The target is a plasmid stabilization protein from Coriobacteriales, or possibly one domain of it. The site is largely helical, with a hydrophobic patch beside a stretch rich in basic side chains.

Target sequence: MERHEVVLAPSVIAAMASITSKDDARRVRRRLEALAFAPHMGMVYDPAYDSARPPHEVLVTFAGHFGIYYTFDEEADEVHVEYLEDSRRDPMGKFQR

The binder is an antibody Fv, numbered sequentially along each chain.

Starting design: VH: QVQLVQSGAEVKKPGASVKVSCKASGYTLTAATAHWVRQAPGQGLEWMGRIFIYTGTAKYAPRLQDRVTMTRDTSTSTVYMELSSLRSEDTAVYYCARDDVLLGGFDYWGQGTTVTVSS VL: DVVMTQSPLSLPVTLGQPASISCKSSQSLQDEDGFTYLNWFQQRPGQSPRRLIYEVSKRASGVPDRFSGSGSGTDFTLKISRVEAEDVGVYYCMQDFQDPDTFGQGTRLEIK

The two are predicted to dock like this:
């Protein structure tokens, strides 16, 4: 199976850099690598709250308690990771960027 | 491509401090972890600690935690290691190495900075 | 601290022959998800260290396939299938499972 390019939004890079737990950071990196090989593994994200709704449809997959929110660009053959959110955080603060 | 360039060689007297810099180029993110590793002449490698560049939080090797401080300047993509109360045993080459949010640890190394502590 | 013990400390080898370096950790390097955090580094004379292997057996980018890693639990091995002149240097195992990160003593590989 060929590896697809994974493109991270600046806010995702910042979120990853804020993870100081070795275990959590490793889980996120491993899930991102899995996405590179299986871009359709996620489910369509259907939020329970309008305040948690991103501006367009995204897929979600989880690395432990972190949600990885992404789209697959069929033309570019690229995974675009748009949000990384700690599922234990207050839902009112999700997708603020 | 990432390149790590360290400050030049230093000669210090016992009891002084030294501050070594490590500047990243070709990499615009402040989001990686930087490690410091030293090597005394003819000896092996010793991990000194790491700094999380985004938060400025550092973790130090217990043997050195009373004497080492790691800091960063995100505006210049530079990390620093300061070692105080220098002794002759601190004579070593000091390396920075970069951890990356995607690539993980230790895949980029600076050229090393020789610190000589002599009376 | 996790103690990393390498053997041999000096390894003379004939060009074109295989080489094998052992590394033992004082405790398991395996996390609860089954991943093991054992690395191998090469330091050529006068150069900075370079990572060869991570997660026991995964080759870093640009590392020739004559380098391979294996092991589990506390016992790990680096193998070079055919030693070349450019392989001269010191090899270190290192664990980054538990703080502080710790290196083995090093194994000096020489051509005899």
């Amino acid at each position: 199976m060929e590896r697809h390019e994974v493109v991270l939004a600046p806010s995702v890079i910042a979120a990853m850099a804020s993870i100081t737990s070795k275990d959590d950071a490793r889980r996120v990196r491993r899930r991102l690598e899995a996405l590179a090989f299986a871009p359709h593994m996620g489910m369509v994200y259907d939020p329970a709250y309008d305040s948690a709704r991103p501006p367009h449809e995204v897929l979600v997959t989880f690395a432990g308690h972190f949600g990885i929110y992404y789209t697959f660009d069929e033309e570019a053959d690229e995974v675009h990771v748009e949000y990384l959110e700690d599922s234990r955080r207050d839902p009112m603060g999700k997708f603020q960027r | 491509q990432v390149q790590l360039v360290q400050s030049g060689a230093e000669v210090k007297k016992p009891g002084a401090s030294v501050k070594v810099s490590c500047k990243a180029s070709g990499y615009t993110l402040t989001a990686a972890t930087a490690h410091w590793v030293r090597q005394a002449p003819g000896q092996g490698l010793e991990w000194m600690g790491r700094i999380f560049i985004y938060t400025g939080t550092a973790k130090y090797a217990p043997r050195l935690q009373d004497r080492v401080t790691m800091t960063r300047d995100t505006s210049t993509s530079t990390v620093y290691m300061e070692l105080s109360s220098l002794r002759s045993e601190d004579t070593a080459v000091y390396y920075c190495a970069r951890d990356d949010v995607l690539l993980g640890g230790f895949d980029y190394w600076g050229q090393g900075t020789t610190v000589t502590v002599s009376s | 601290d996790v103690v990393m013990t390498q053997s041999p400390l000096s390894l003379p080898v004939t060009l074109g022959q295989p080489a094998s370096i052992s590394c033992k950790s004082s405790q398991s390097l395996q996390d609860e998800d089954g991943f093991t955090y054992l690395n191998w580094f090469q330091q050529r004379p006068g150069q900075s260290p370079r990572r060869l292997i991570y997660e026991v057996s995964k080759r870093a980018s640009g590392v020739p396939d004559r380098f391979s890693g294996s092991g589990s639990g506390t016992d790990f091995t680096l193998k070079i299938s055919r030693v070349e002149a450019e392989d001269v240097g010191v090899y270190y195992c290192m664990q980054d499972f538990q703080d502080p990160d710790t290196f083995g003593q090093g194994t000096r590989l020489e051509i005899k």

All structures and binding outcomes here are computed, not measured.

## Trial 1

We begin with heavy-chain I53L + light-chain D101L. The isoleucine, in CDR-H2, has no stable contact, while the CDR-L3 aspartate forms a salt bridge with target K22. Probably, the pair leaves the Fv binding far less tightly than the starting design. No reliable pose emerges. Replacing the lysine's charge partner with a hydrocarbon is a plausible cause, though neither mutation is tested alone.

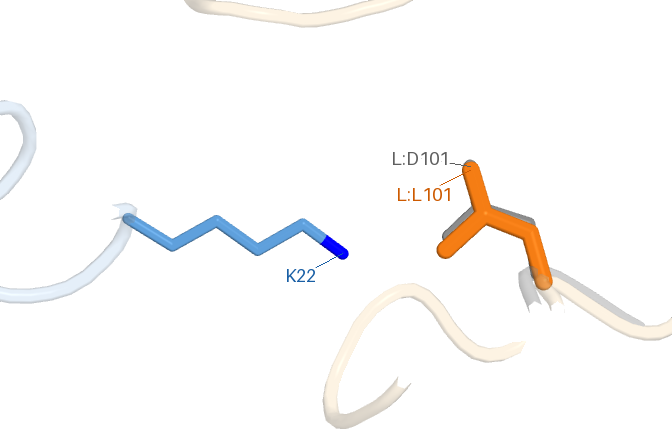
Light-chain D101L near target K22, overlaid on the earlier pose, with the old side chain gray, the new one orange and target residues blue. In every panel, a dashed line is a polar contact in that particular model; some don't hold up in repeat predictions, and the text doesn't count them.

## Trial 2

In heavy-chain L29S + light-chain D31Y, the CDR-H1 leucine grazes target I13, and the CDR-L1 aspartate sits near the similarly charged target D23. With both in place, predicted binding is much weaker than for the starting design. The complex cannot be modelled confidently, so contacts offer no explanation, and any relief of repulsion is apparently outweighed.

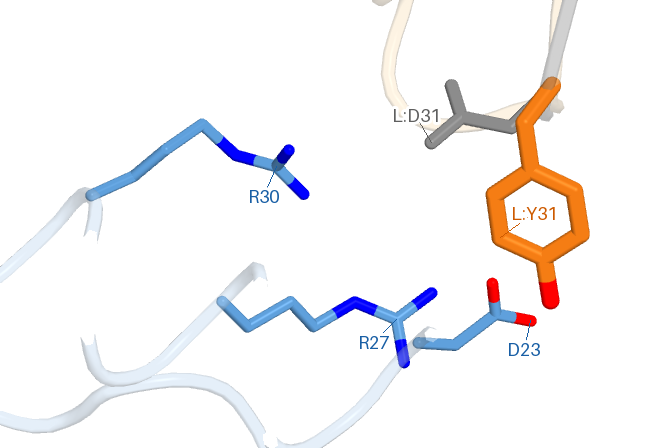
Light-chain D31Y on the earlier pose, with target D23, R27 and R30.

## Trial 3

Heavy-chain D100G + V101I alters CDR-H3. The aspartate brushes target R29; the valine rests against target M16 and A17 and shares a backbone hydrogen bond with R29. If these mutations are introduced, binding is expected to weaken. The isoleucine meets target L8 and M16, losing A17 and the hydrogen bond. Glycine's flexibility or isoleucine's shape may reseat the loop.

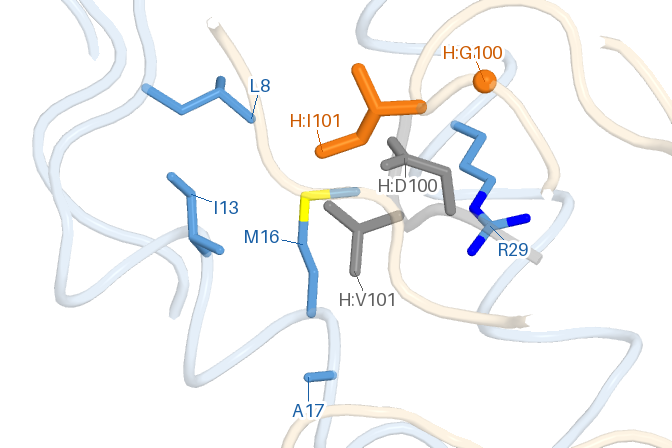
Heavy-chain D100G + V101I with target L8, I13, M16, A17 and R29.

## Trial 4

Heavy-chain L29Y + L102Y replaces the leucine skimming target I13 and a CDR-H3 leucine lying against target L8. The mutant should, by prediction, bind about as well as the starting design, which is retained. Heavy-chain Y29 has no lasting contact, and heavy-chain Y102 leans on target L32. Exchanging one hydrophobic partner for another may be an even trade.

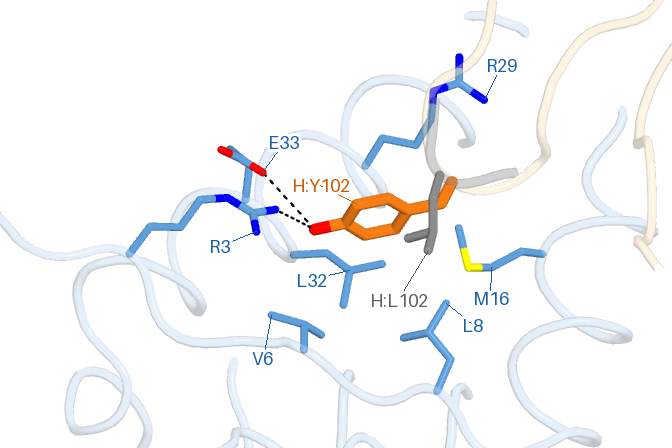
Heavy-chain L102Y with target residues including V6, L8 and L32.

## Trial 5

Heavy-chain L29T + light-chain D99A changes the leucine near target I13 and another CDR-L3 aspartate paired with target K22. Against the starting design, this variant loses heavily on predicted affinity. It has no dependable pose. Alanine cannot form the salt bridge, which suggests lost charge pairing, though a small polar residue at heavy-chain position 29 could also unsettle its loop.

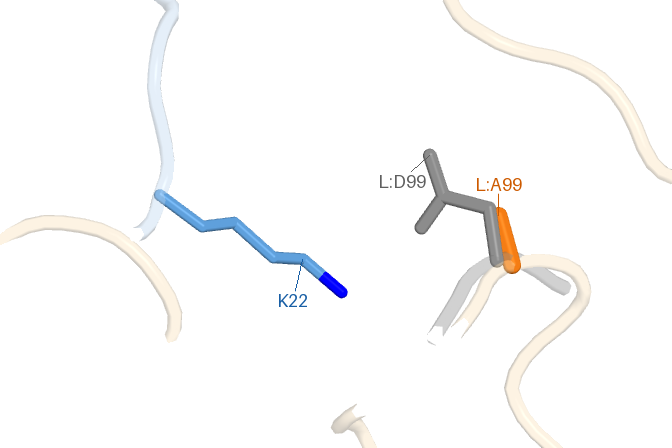
Light-chain D99A on the earlier pose, beside target K22.

## Trial 6

Heavy-chain V101W + G104S replaces the valine contacting target M16, A17 and R29, and a CDR-H3 glycine just reaching R29. The pair probably leaves modelled binding about as tight, and the starting design stays. Both new residues only graze target R29. The contacts do not explain why giving up the valine's packing costs so little.

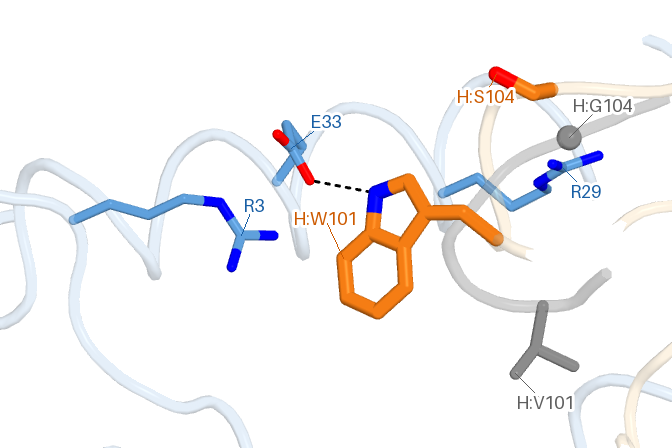
Heavy-chain V101W + G104S with target R3, R29 and E33, the old binder overlaid on the new pose.

## Trial 7

In heavy-chain L29F + F52N, the outgoing leucine brushes target I13 and the outgoing CDR-H2 phenylalanine lies against target T20. With these in place, computed binding is stronger, making this the best design so far. Heavy-chain F29 has no steady partner, but heavy-chain N52 hydrogen-bonds to the backbone of target A17. A small amide may suit that exposed backbone better than a ring does, although the mutations are not separated. Both carry forward.

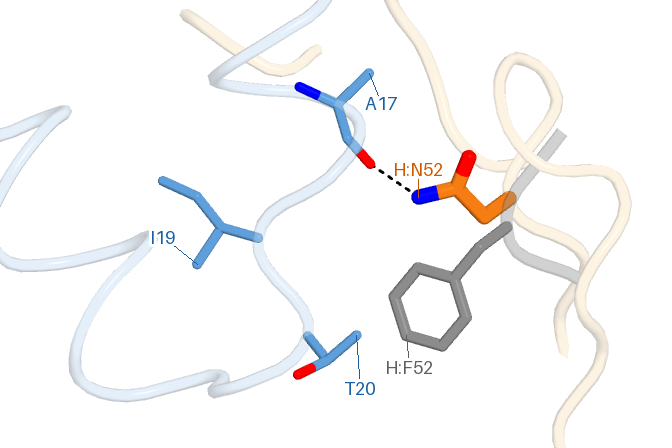
Heavy-chain F52N with target A17, I19 and T20.

## Trial 8

Heavy-chain N52I + V101F changes the asparagine bonded to target A17 and the valine contacting target M16, A17 and R29. If both are introduced, binding is predicted to weaken relative to the best design so far. The isoleucine settles on target T20, the phenylalanine on target M16 and A25, and heavy-chain A31 gains target I13. Neither mutated position keeps its hydrogen bond, which may outweigh the new packing.

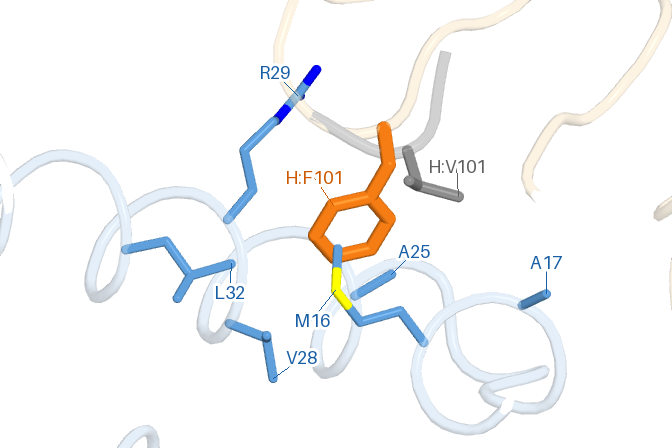
Heavy-chain V101F with target residues including M16, A17, A25 and R29.

## Trial 9

Heavy-chain Y54F + light-chain D99Q alters a CDR-H2 tyrosine covering target A14 and A17, and an aspartate bridging to target K22. The mutant is expected to bind far less avidly than the best design so far. The phenylalanine keeps both alanines and adds target S18, whereas the glutamine hardly reaches K22. The lost salt bridge is the likelier cause, even though heavy-chain R50 no longer crowds that lysine with positive charge.

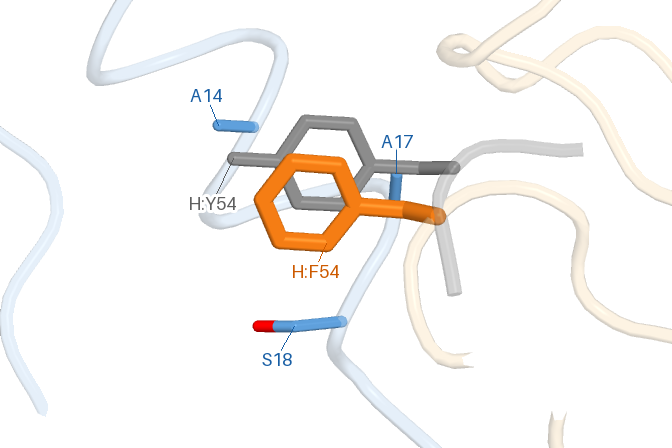
Heavy-chain Y54F with target A14, A17 and S18.

## Trial 10

Heavy-chain V101F + light-chain T36S replaces the valine at target M16, A17 and R29, and a CDR-L1 threonine with no stable contact. Against the best design so far, the variant wins on predicted affinity, and both mutations carry forward.

The phenylalanine retains the valine's packing and backbone hydrogen bond while extending to target I13. Heavy-chain A31 and Y54 also close onto I13, and heavy-chain L102 reaches target V6. The ring plausibly fills out the hydrophobic patch, though the serine may contribute indirectly. It sits differently in trial 8, so its benefit may depend on heavy-chain N52.

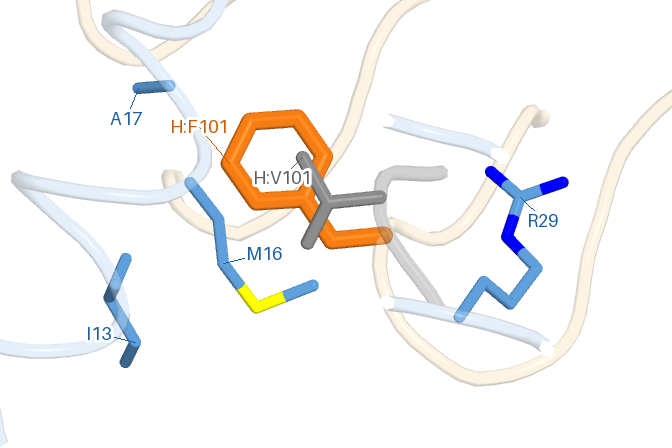
Heavy-chain V101F with target I13, M16, A17 and R29.

## Trial 11

In heavy-chain G104Q + light-chain Y37W, the glycine skims target R29, while the CDR-L1 tyrosine lies along target R26 and hydrogen-bonds to target R30. With the pair in place, modelled binding is weaker than for the best design so far. The glutamine finds no lasting partner. Tryptophan keeps the packing but loses the hydrogen bond, suggesting that the tyrosine hydroxyl matters.

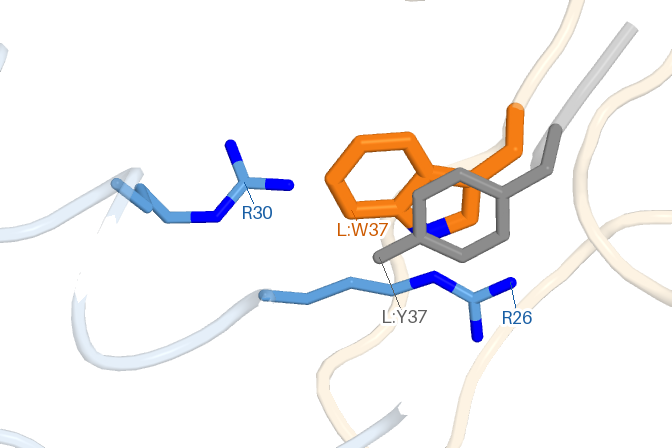
Light-chain Y37W with target R26 and R30.

## Trial 12

Heavy-chain A31V + N52T changes the CDR-H1 alanine against target I13 and the asparagine bonded to target A17. Introducing them is predicted to weaken binding sharply. The valine touches both target residues, but the threonine makes no hydrogen bond. Heavy-chain F101 moves off target A17 toward A25, V28 and R29, while heavy-chain D100 loses its backbone hydrogen bond with R29. The branched replacements may displace the neighbouring CDR-H3.

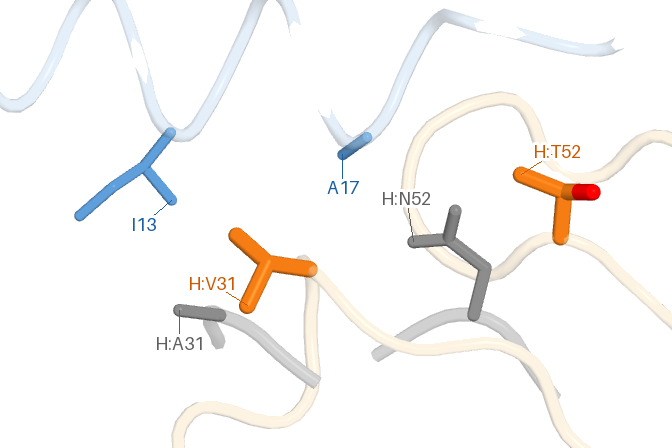
Heavy-chain A31V + N52T with target I13 and A17.

## Trial 13

Heavy-chain F101V + G105P removes the ring spanning target I13, M16 and A17, and a CDR-H3 glycine grazing target R29. In the prediction, this probably leaves the Fv binding less tightly. Valine holds M16, A17 and the backbone hydrogen bond, but the packing around I13 disappears, as does heavy-chain D99's salt bridge to R29. Proline makes no steady contact. Both the smaller side chain and a stiffer loop could be responsible.

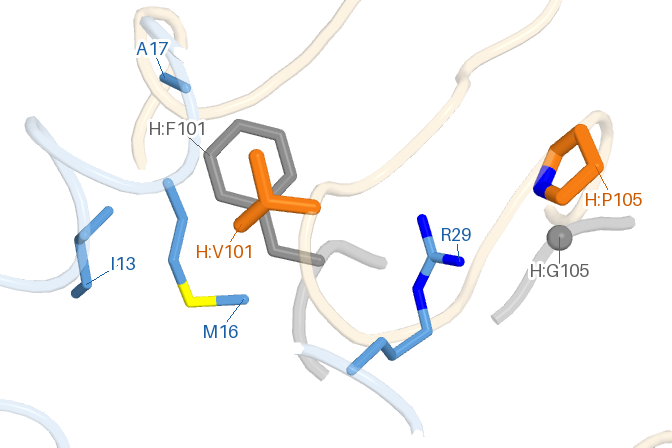
Heavy-chain F101V + G105P with target I13, M16, A17 and R29.

## Trial 14

Heavy-chain G104D + light-chain Y37H revisits the glycine near target R29 and the tyrosine engaging target R26 and R30. The mutant should, as modelled, bind less avidly than the best design so far. The aspartate only brushes R29, and histidine keeps R26 but misses the hydrogen bond to R30, as tryptophan does. Light-chain D96 also loses its backbone bond with target K22. Gains elsewhere, including a salt bridge from light-chain D31 to R30, apparently fail to compensate.

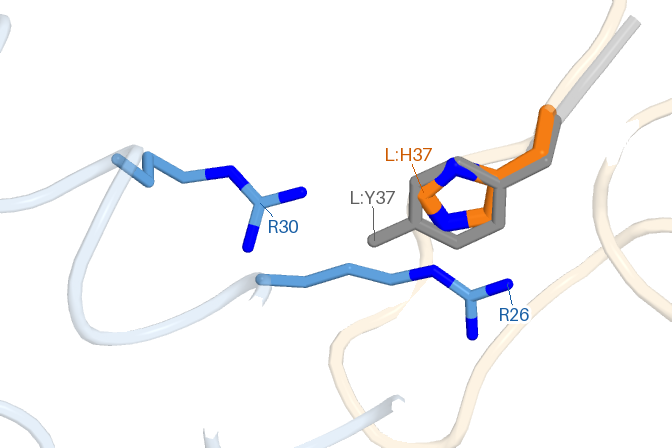
Light-chain Y37H with target R26 and R30.

## Trial 15

Heavy-chain T28M + D100Q replaces a CDR-H1 threonine at the edge of target I13 and the aspartate sharing a backbone hydrogen bond with target R29. Against the best design so far, the variant loses by a wide margin on computed affinity. Methionine settles against I13, but heavy-chain A31 and Y54 leave it. The glutamine has no stable contact, and heavy-chain D99 loses its salt bridge. The replaced aspartate may help position CDR-H3, which would also fit trial 3.

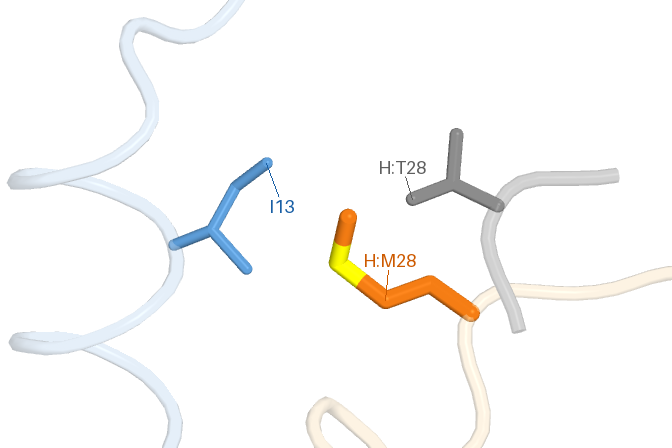
Heavy-chain T28M beside target I13.

## Trial 16

Heavy-chain N52F + light-chain D99H changes the asparagine bonded to target A17 and an aspartate paired with target K22. Probably, these leave predicted binding far weaker. The phenylalanine merely skims target A17 and I19, histidine finds no steady partner, and heavy-chain D99 and D100 lose their bonds with target R29. Either mutation could be responsible, since each removes a polar anchor.

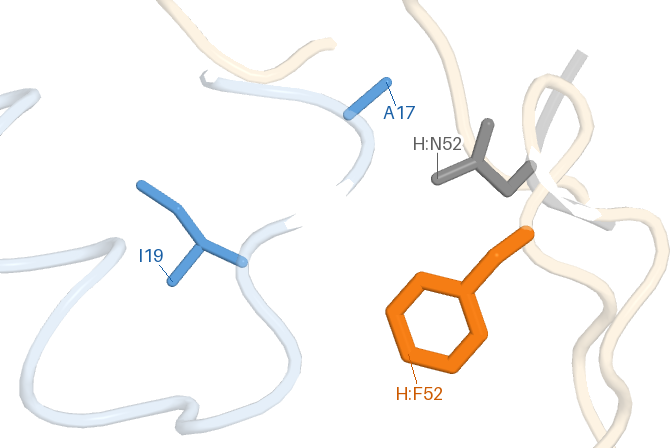
Heavy-chain N52F with target A17 and I19.

## Trial 17

Heavy-chain T28R + D99I replaces the threonine grazing target I13 and the CDR-H3 aspartate salt-bridged to target R29. With both in place, expected binding is much weaker than for the best design so far. Arginine pairs with target E5 and E78, while isoleucine has no lasting contact. Heavy-chain A31, D100 and F101 lose their holds on target I13, R29 and A17, respectively. Removing a central charge pair while adding outlying ones may pull the Fv out of register.

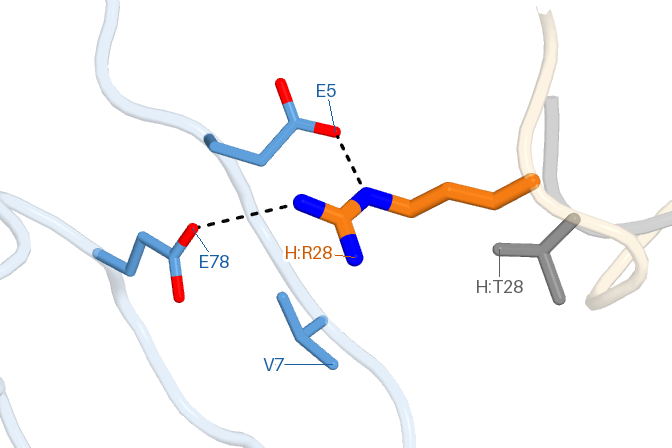
Heavy-chain T28R with target E5, V7 and E78, the old binder overlaid on the new pose.

## The final design

The overall best comes from trial 10 and carries heavy-chain L29F + F52N + V101F with light-chain T36S. It is predicted to bind far better than the starting design, with moderate confidence in the modelled interface.

Final design: VH: QVQLVQSGAEVKKPGASVKVSCKASGYTFTAATAHWVRQAPGQGLEWMGRINIYTGTAKYAPRLQDRVTMTRDTSTSTVYMELSSLRSEDTAVYYCARDDFLLGGFDYWGQGTTVTVSS VL: DVVMTQSPLSLPVTLGQPASISCKSSQSLQDEDGFSYLNWFQQRPGQSPRRLIYEVSKRASGVPDRFSGSGSGTDFTLKISRVEAEDVGVYYCMQDFQDPDTFGQGTRLEIK

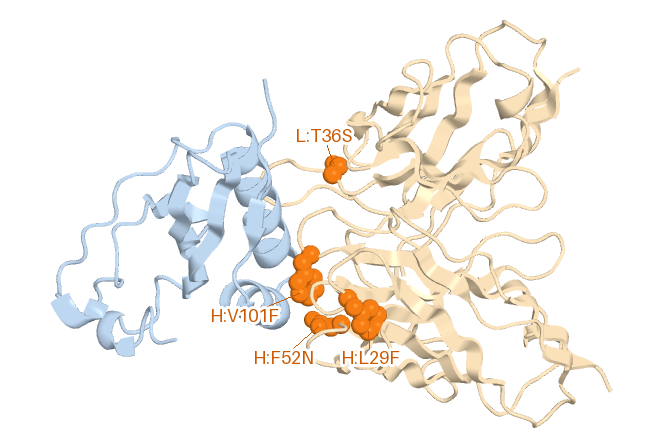
The whole final complex, with the target pale blue, the binder pale orange and side chains that differ from the start as orange spheres.

## What the target wants

On the hydrophobic patch around target I13, M16 and A17, the predictions favor phenylalanine at heavy-chain 101, accompanied by asparagine at heavy-chain 52 to bond with the target backbone. Heavy-chain A31, Y54 and L102 complete the packing, and the last appears to tolerate tyrosine.

Along the basic stretch, they favor carboxylates: light-chain D99 and D101 for target K22, and heavy-chain D99, supported by its neighbour D100, for target R29. Light-chain D96, E32, D33 and E55 pair with the other arginines of this stretch but are untested. Tyrosine suits light-chain 37, offering a ring to target R26 and a hydroxyl to target R30.

Because mutations come in pairs, each preference is an inference. The predictions argue against neutralizing the acids that face target K22 and R29, replacing heavy-chain N52 with a branched or aromatic residue, putting proline at heavy-chain 105, or accepting new peripheral contacts at the expense of central salt bridges and hydrogen bonds.